Substitutions in an antibody Fv against a winged helix-turn-helix domain-containing protein

Target sequence: MHALARRDDPITSHQAAEEVEASGRAASQRQICLLEVWKNPGQTAAEIAAATGLERHVPSRRLPELRKARLVKSGPVRRCTVTGNPSMTWLPMRSEEVSA

Starting Fv, with heavy (HC) and light (LC) chains each numbered sequentially: VH: EVQLVESGGGLIQPGGSLRLSCAASGLTISSYHMSWVRQAPGKGLEWVSVIFFQGVTAYADSVKGRFTISRDNSKNTLYLQMNSLRAEDTAVYYCARLFDKSGSWGQGTLVTVSS VL: DIQMTQSPSSLSASVGDRVTITCQASQDVGNYLNWYQQKPGKAPKLLIYDATNLKTGVPSRFSGSGSGTDFTFTISSLQPEDIATYYCQQHYTYEITFGQGTRLEIK

A model of the two together, with the target as the first chain:
């Protein structure tokens, strides 16, 4: 509250609205990435972006967040079909791995 | 022992709604991905929906927009809200764990959609 | 969707026979394939999980093998109580699919 309120600053109101919208976009993007990792396990972030229509670098931000939440895990590195570069692949965190 | 007990099935007219329940004991449903599977009379098994342990949901195309999977963790109960029911939704509905070695299934509850 | 094709659709065998049922996936599902037995009026019962692992309490005459796209379920010596329909099921993706089933009868 302190940065915005005392200045009556339109920038502070814009920052608050942008943060709410960004958090909603990120949550939606995480759900899209999670379902894609389950649907087609073993893709790179760039391949997931291509498969889902997400912006090229969005899955690179969302997938580590999902890993921290124990929803996905990293898989073997392999050459990405989109970039041609070695990239981490992504796998679903399966129920047995979570409950064990 | 793990038990899953479905209820809420019955006879309903097309366009109607039903809510199925799956009461669990011997497991905490919020710790696992939980699914609904259906089987039309004399037919095979068809996956309907899943709720991931963290709450994300997904649906078969045939039910998307009409069915909603949910749970009440305090009651340890899984739900399937079925709206806009059609004759082709007639089936025995099972709740089940499909992704792990437990292989837990309920006994099923029959939903008949007929005029 | 990953399509699962079982063969045969039905079979008849004598007590003591070795029975083999196959399941083919339309794409690589790793070892994430289960085998179920279903008797009339009952829920499916898990026999084999993750292609090869016998579930606790299931008789040792049941076994599974394979990985990727081709999977085999075997009953080494058929018993009268094995009359049922058998299903394979992949869980490689959240869009779960089952084989169409194999009805097994005793001659």
């Amino acid at each position: 509250m302190h940065a915005l309120a005392r200045r009556d600053d339109p920038i502070t109101s814009h920052q608050a609205a942008e943060e709410v919208e960004a958090s909603g976009r990120a949550a939606s993007q995480r759900q899209i990435c999670l379902l894609e990792v389950w649907k087609n396990p073993g893709q790179t972030a760039a391949e997931i972006a291509a498969a889902t229509g997400l912006e090229r670098h969005v899955p690179s931000r969302r997938l580590p967040e999902l890993r921290k939440a124990r929803l996905v895990k990293s898989g073997p590195v392999r050459r990405c079909t989109v970039t041609g570069n070695p990239s981490m692949t992504w796998l679903p965190m399966r129920s047995e791995e979570v409950s064990a | 022992e793990v038990q899953l007990v479905e209820s809420g099935g019955g006879l309903i007219q097309p366009g109607g709604s039903l809510r199925l329940s799956c009461a669990a004991s011997g497991l905490t449903i919020s710790s696992y991905h939980m699914s609904w599977v259906r089987q039309a009379p004399g037919k095979g098994l068809e996956w309907v929906s899943v709720i991931f342990f963290q709450g994300v949901t997904a649906y078969a195309d045939s039910v998307k927009g009409r069915f909603t999977i949910s749970r009440d963790n305090s009651k340890n109960t899984l739900y399937l809200q079925m709206n806009s029911l059609r004759a082709e939704d007639t089936a025995v509905y099972y709740c089940a764990r499909l992704f792990d070695k437990s292989g837990s299934w309920g006994q099923g509850t029959l939903v008949t959609v007929s005029s | 969707d990953i399509q699962m094709t079982q063969s045969p659709s039905s079979l008849s065998a004598s007590v003591g026979d070795r029975v083999t049922i196959t399941c083919q996936a339309s794409q690589d599902v790793g070892n994430y394939l289960n085998w179920y037995q279903q008797k009339p009026g009952k829920a499916p019962k898990l026999l084999i999980y993750d292609a090869t692992n016998l579930k606790t309490g299931v008789p040792s005459r049941f076994s599974g093998s394979g990985s990727g796209t081709d999977f085999t379920f075997t009953i080494s010596s058929l018993q009268p109580e094995d009359i049922a329909t058998y299903y394979c099921q992949q869980h490689y993706t959240y869009e779960i699919t089952f084989g169409q089933g194999t009805r097994l009868e005793i001659k």

All structures and binding effects described here are computed predictions rather than measurements.

1. Q: What does HC F53L + LC D50G do? A: Predicted binding stays about level, and the starting design is kept. In CDR-H2, HC Leu53 preserves the phenylalanine's contact with target Val98 and adds Leu71. In CDR-L2, LC Gly50 removes a negative charge near target Glu96. Both changes look favorable, so the contacts leave the tie unexplained.

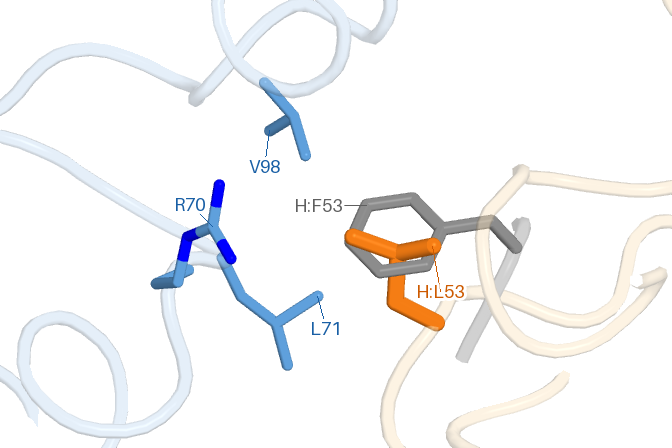
HC F53L near target Arg70, Leu71 and Val98, with the old side chain gray, the new one orange and target residues blue. Only one of the repeated predictions is pictured each time, with dashes for its possible hydrogen bonds; only those that persist from model to model count as bonds in the text.

2. Q: How does HC F99N + LC Y92V fare? A: It is a poorer predicted binder and is dropped. HC Asn99 in CDR-H3 still meets target Trp38, but with a small polar group replacing a ring. LC Val92 in CDR-L3 keeps the backbone hydrogen bond to target Arg94 but loses Pro41. Lost aromatic packing may outweigh the new hydrogen bonds elsewhere.

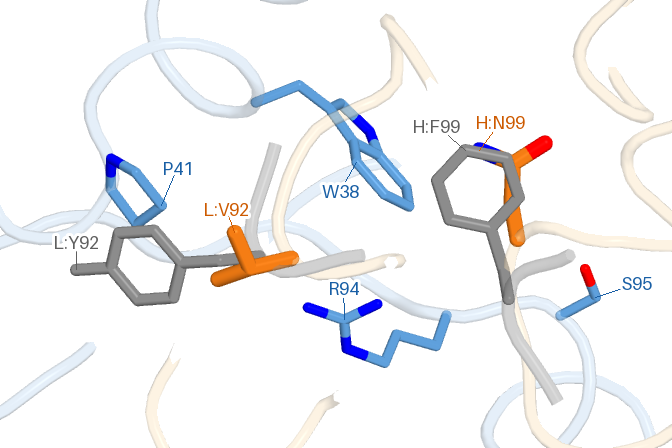
LC Y92V and HC F99N with target Trp38, Pro41, Arg94 and Ser95.

3. Q: What follows from HC F52M + LC Y32N? A: Predicted binding weakens, so the starting design stays. HC Phe52 in CDR-H2 covers target Leu35 and Trp38, whereas methionine reaches only Trp38. In CDR-L1, LC Tyr32 lies against target Arg94, which asparagine merely grazes. Either loss could be responsible.

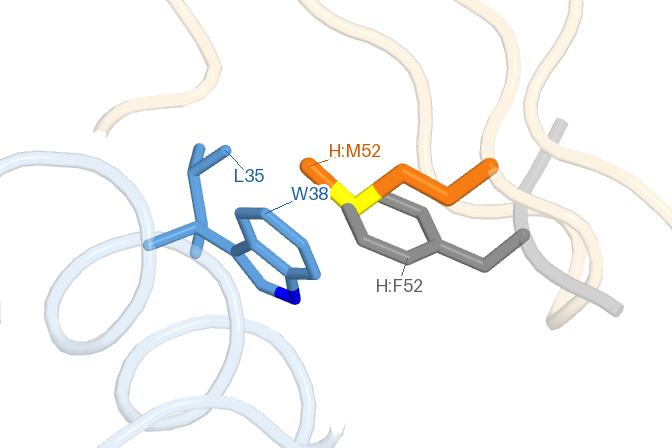
HC F52M beside target Leu35 and Trp38.

4. Q: What about HC Y32F + LC H91R? A: This better predicted binder becomes the best design so far. HC position 32, in CDR-H1, has no steady target contact before or after. LC Arg91 retains histidine's backbone hydrogen bond to target Arg94 and adds a salt bridge to Glu96. That charge pair is the likely cause, though the substitutions are not separated.

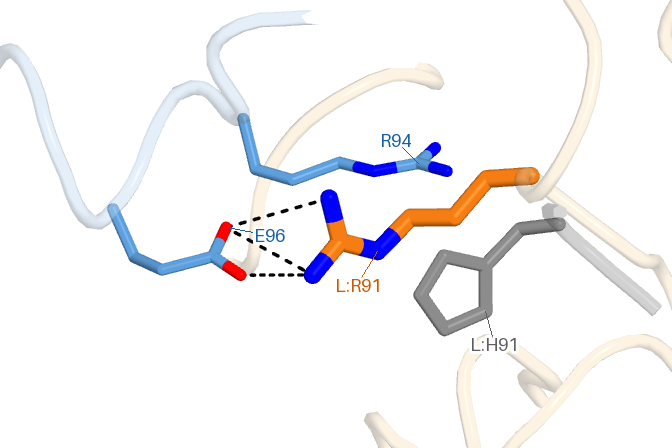
LC H91R with target Arg94 and Glu96.

5. Q: What happens with HC H33F? A: Predicted binding hardly moves, and candidate 4 stays. The CDR-H1 histidine only brushes target Leu71 and Ser95, while phenylalanine settles against Trp38 and Ser95. However, HC Thr57 loses its backbone hydrogen bond to target Gln31 and HC Lys101 leaves Glu96, perhaps cancelling the gain.

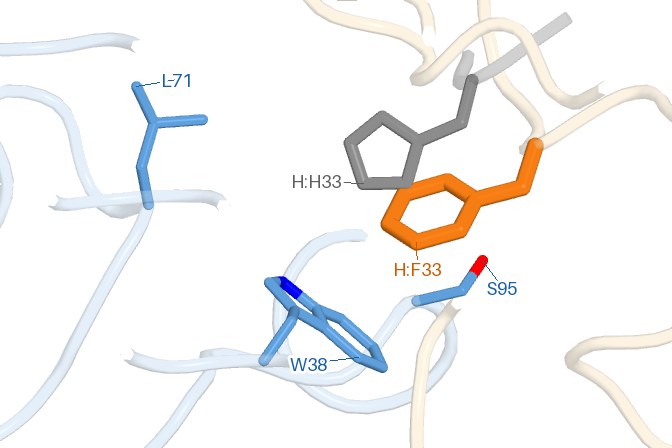
HC H33F among target Trp38, Leu71 and Ser95.

6. Q: How does HC D100L + LC R91S compare? A: The candidate is a poorer predicted binder and is set aside. In CDR-H3, HC Asp100 grazes target Ser95, whereas leucine rests on Glu96. LC Ser91 gives up both the Glu96 salt bridge and the Arg94 hydrogen bond. HC contacts also rearrange, but uncharged neighbors probably serve Glu96 less well than arginine.

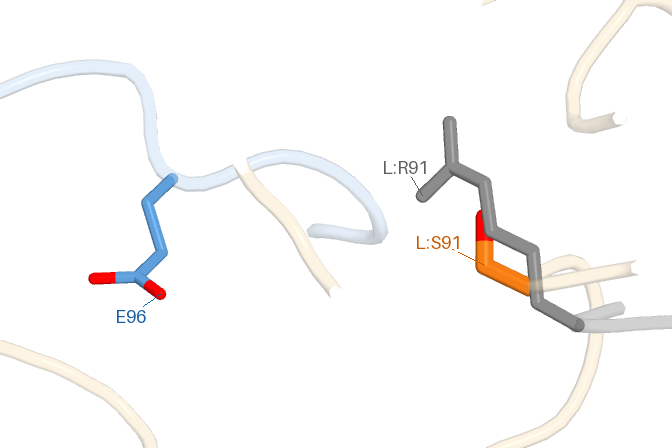
LC R91S near target Glu96.

7. Q: Where does LC Y92Q + Y94F lead? A: It gives a much poorer predicted binder, which is discarded. LC Gln92 adds a hydrogen bond to target Arg94 but abandons Pro41. LC Phe94, also in CDR-L3, covers target Leu35 and Trp38 as tyrosine does. HC Lys101 loses Glu96. These modest changes do not fully explain so large a drop.

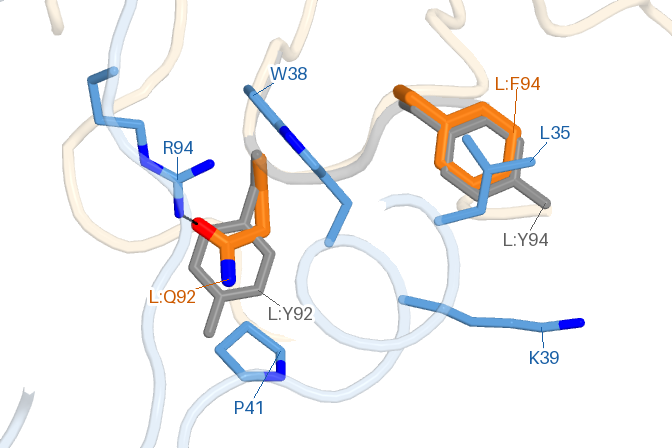
LC Y94F and Y92Q with target Leu35, Trp38, Lys39, Pro41 and Arg94.

8. Q: What comes of HC A58S + LC Y92H? A: A poorer predicted binder results, so candidate 4 remains. HC Ser58 in CDR-H2 still touches target Leu35, and LC His92 keeps both Pro41 and the backbone bond to Arg94. With these contacts intact, the cause is unclear, although LC Arg91 now sits near the like charge of target Arg94.

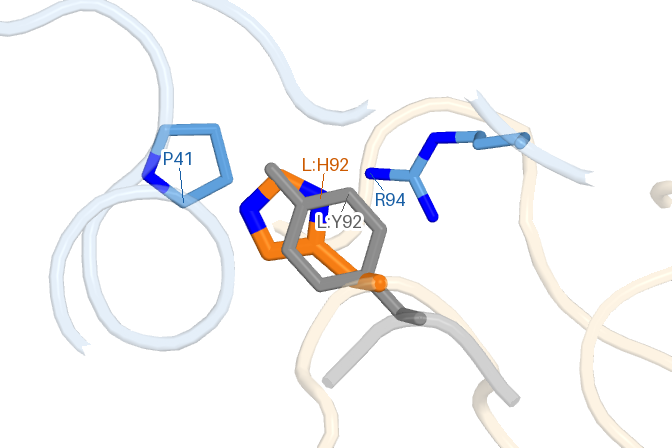
LC Y92H beside target Pro41 and Arg94.

9. Q: What does HC H33D change? A: Predicted binding is about the same, and the substitution is not kept. Aspartate turns a glancing contact with target Ser95 into a hydrogen bond, and LC Tyr32 gains one to Arg94. Meanwhile HC Phe52 loses Leu35 and HC Lys101 loses Glu96, so gains and losses may balance.

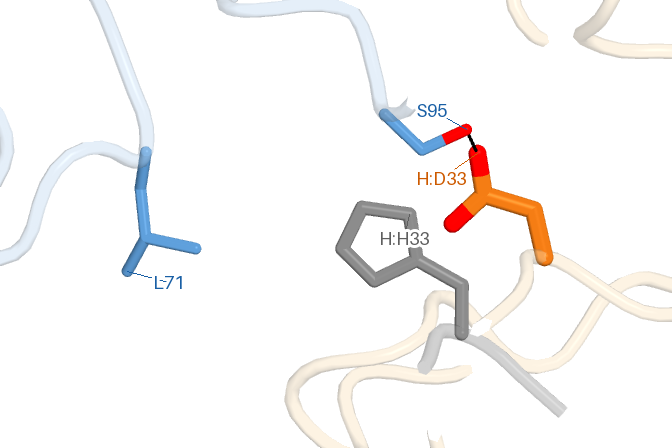
HC H33D near target Leu71 and Ser95.

10. Q: And HC F99H + D100L? A: This pair makes a poorer predicted binder and is dropped. HC His99 loses phenylalanine's packing on target Trp38 and its backbone hydrogen bond to Ser95. HC Leu100 moves against Ser95 and Glu96, while HC Lys101 loses Glu96. The added leucine contact apparently cannot make up for these losses.

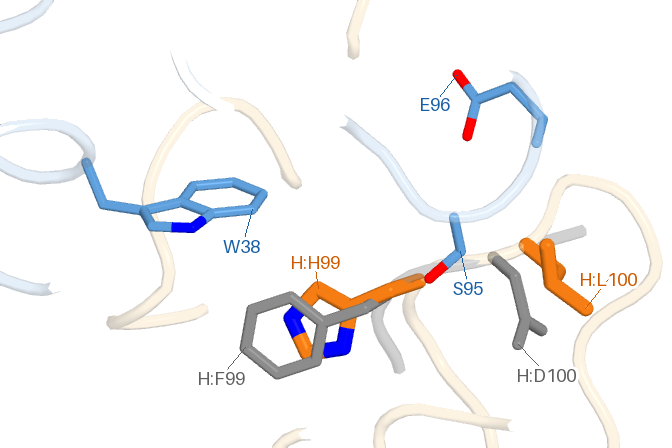
HC F99H and D100L with target Trp38, Ser95 and Glu96.

11. Q: What is the effect of HC K101R? A: The result is a better predicted binder, now the best design so far. Lysine at this CDR-H3 position only lies against target Glu96; arginine also forms a salt bridge. Its longer reach and broad charged tip probably suit the carboxylate, outweighing the loss of HC Thr57's bond to target Gln31.

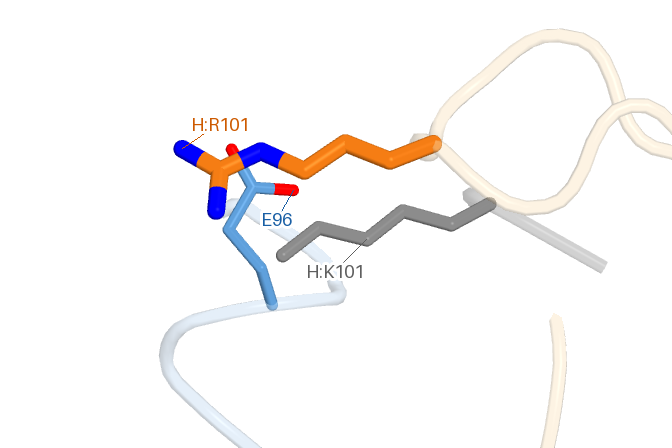
HC K101R beside target Glu96.

12. Q: How does LC Y32R fare? A: It is a poorer predicted binder, leaving candidate 11 in place. Arginine keeps tyrosine's contact with target Arg94 and adds a salt bridge to Glu96, but brings positive charge beside Arg94. With Glu96 already paired, repulsion and the missing ring may cost more than another bridge returns.

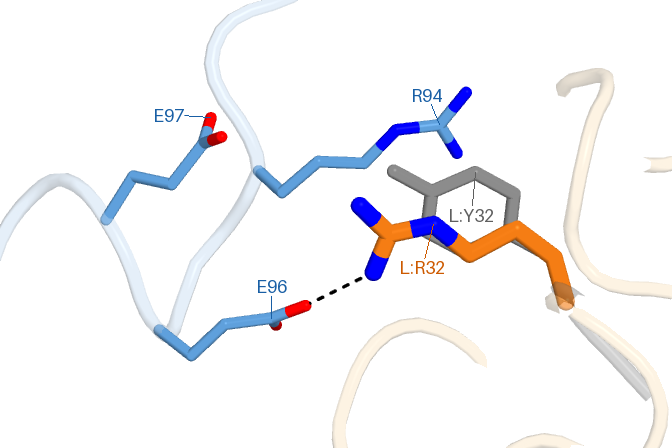
LC Y32R among target Arg94, Glu96 and Glu97.

13. Q: What happens with HC D100K? A: Predicted binding declines, and aspartate is retained. It skims target Ser95 and Glu96, and lysine likewise only skims Glu96 and Glu97. Neighboring HC Arg101 loses its packing and salt bridge with Glu96. Adding positive charge near an acidic patch seems here to disrupt an existing pair.

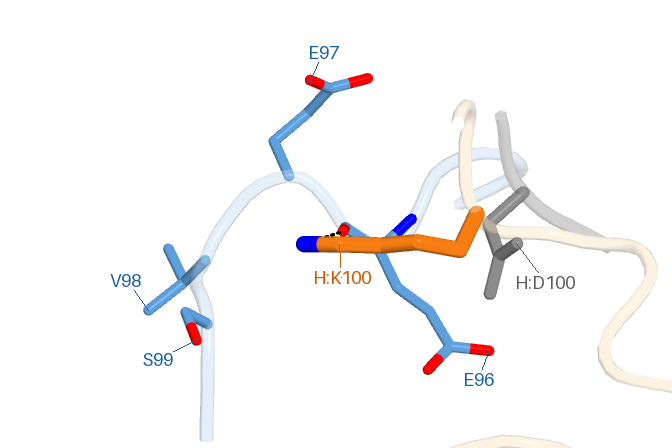
HC D100K with target Glu96, Glu97, Val98 and Ser99, the old binder laid onto the new pose.

14. Q: What does HC V56P + LC E95P do? A: This candidate is a better predicted binder and becomes the best design so far. HC Pro56 in CDR-H2 keeps valine's contacts with target Gln31 and Leu35, while HC Gln54 takes over Leu34. LC Pro95 loses a faint contact with target Lys39, but nearby LC Thr93 gains hydrogen bonds to the backbone of Trp38 and Lys39. Proline restricts backbone motion, so either substitution may help by shaping its loop.

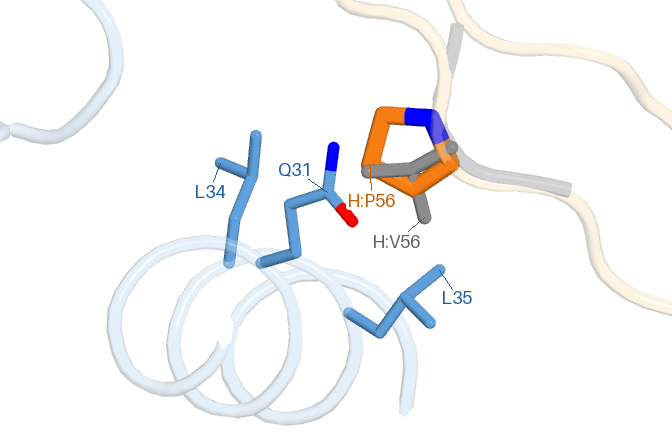
HC V56P with target Gln31, Leu34 and Leu35, the old binder laid onto the new pose.

15. Q: How does HC F52L + LC Y94V compare? A: It is a comparable predicted binder, and candidate 14 stays. Both smaller side chains keep target Trp38 but lose Leu35, and LC Thr93's hydrogen bonds disappear. LC Val94 replaces tyrosine's bond to the Leu35 backbone with a backbone-to-backbone bond to Trp38, which may compensate.

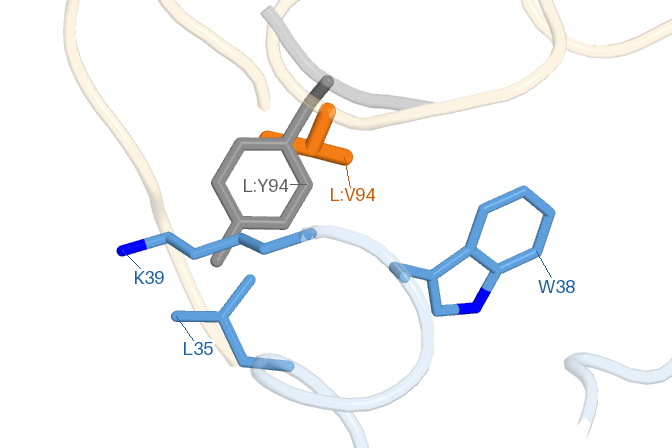
LC Y94V with target Leu35, Trp38 and Lys39.

16. Q: What about HC F53A + LC Y94V? A: Predicted binding is essentially unchanged, so neither is adopted. HC Ala53 loses target Leu71. LC Val94 gives up Leu35 and Lys39 but again bonds to the Trp38 backbone. New hydrogen bonds from HC Gln54 to target Arg70 and HC Thr57 to Gln31 may offset the reduced packing.

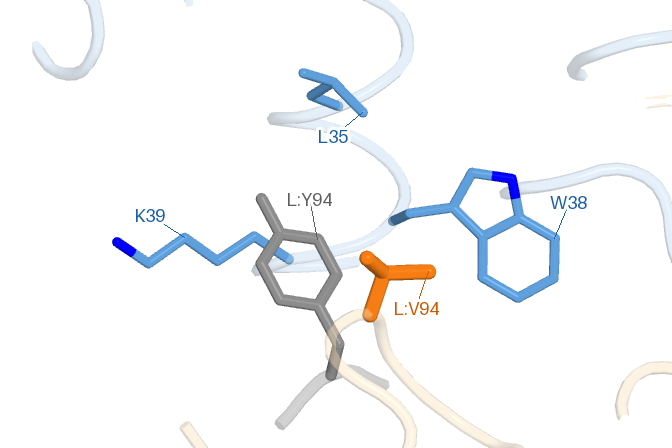
LC Y94V beside target Leu35, Trp38 and Lys39.

17. Q: What follows from HC F52L + F99Y? A: The pair yields a poorer predicted binder and is not kept. HC Leu52 trades target Leu35 for Leu34, both new residues still touch Trp38, and LC Tyr94 loses its bond to the Leu35 backbone. Since F52L is tolerated in candidate 15, the added hydroxyl at HC 99 is suspect, though never tested alone.

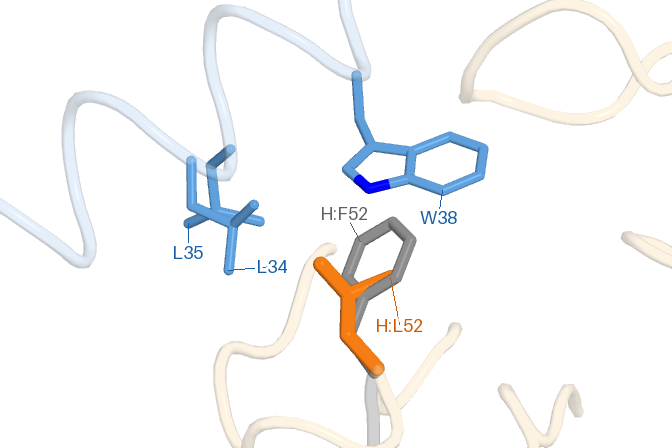
HC F52L with target Leu34, Leu35 and Trp38.

18. Q: What does LC Y32D do? A: It produces a far poorer predicted binder and is discarded. Aspartate exchanges tyrosine's packing on target Arg94 for a salt bridge. Since arginine also fares poorly here, the position probably favors a neutral ring lying along Arg94 over either charge.

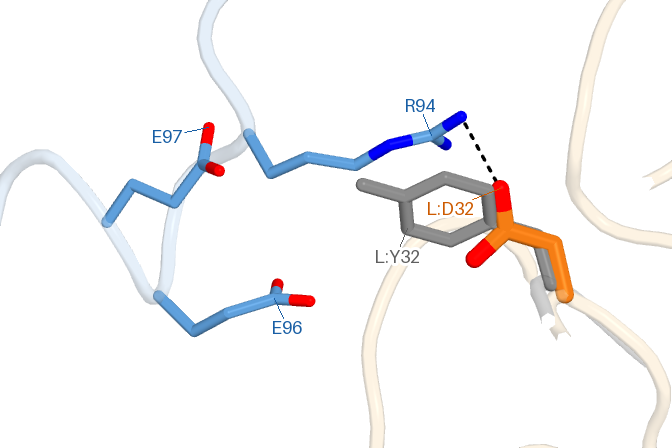
LC Y32D among target Arg94, Glu96 and Glu97.

The best design overall is candidate 14, a far better predicted binder than the start, with a confidently modelled interface. It carries HC Y32F + V56P + K101R and LC H91R + E95P.

Final sequence: VH: EVQLVESGGGLIQPGGSLRLSCAASGLTISSFHMSWVRQAPGKGLEWVSVIFFQGPTAYADSVKGRFTISRDNSKNTLYLQMNSLRAEDTAVYYCARLFDRSGSWGQGTLVTVSS VL: DIQMTQSPSSLSASVGDRVTITCQASQDVGNYLNWYQQKPGKAPKLLIYDATNLKTGVPSRFSGSGSGTDFTFTISSLQPEDIATYYCQQRYTYPITFGQGTRLEIK

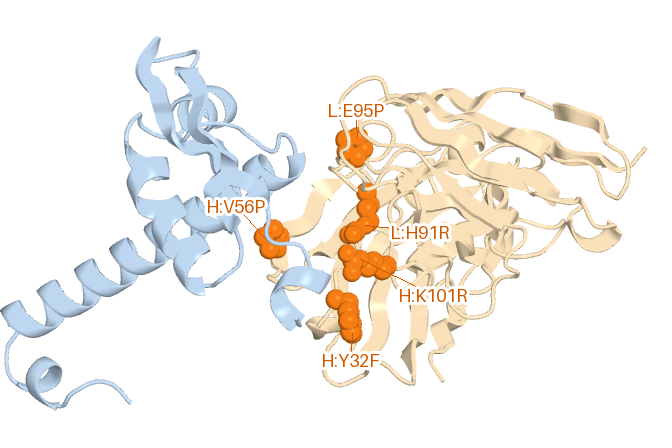
The final complex, with the target pale blue, the binder pale orange and side chains that differ from the start as orange spheres.

What does this target want? On its helical patch around Leu35 and Trp38, the predictions favor hydrophobic cover: HC Phe99, Phe52 and Pro56, with LC Tyr94. Smaller residues can be tolerated at HC 52 and 53 and LC 94. LC Thr93 adds hydrogen bonds to the target backbone, in a loop that includes LC Pro95.

At target Glu96, the predictions favor salt bridges from arginines at HC 101 and LC 91. Around target Arg94 and Pro41, they favor tyrosines at LC 32 and 92. They disfavor charge at LC 32 and lysine at HC 100. Every candidate replacing HC Phe99 or LC Tyr92 is also a poorer predicted binder, though always alongside another substitution. A new salt bridge looks worthwhile only when it preserves the packing and charge pairs already present.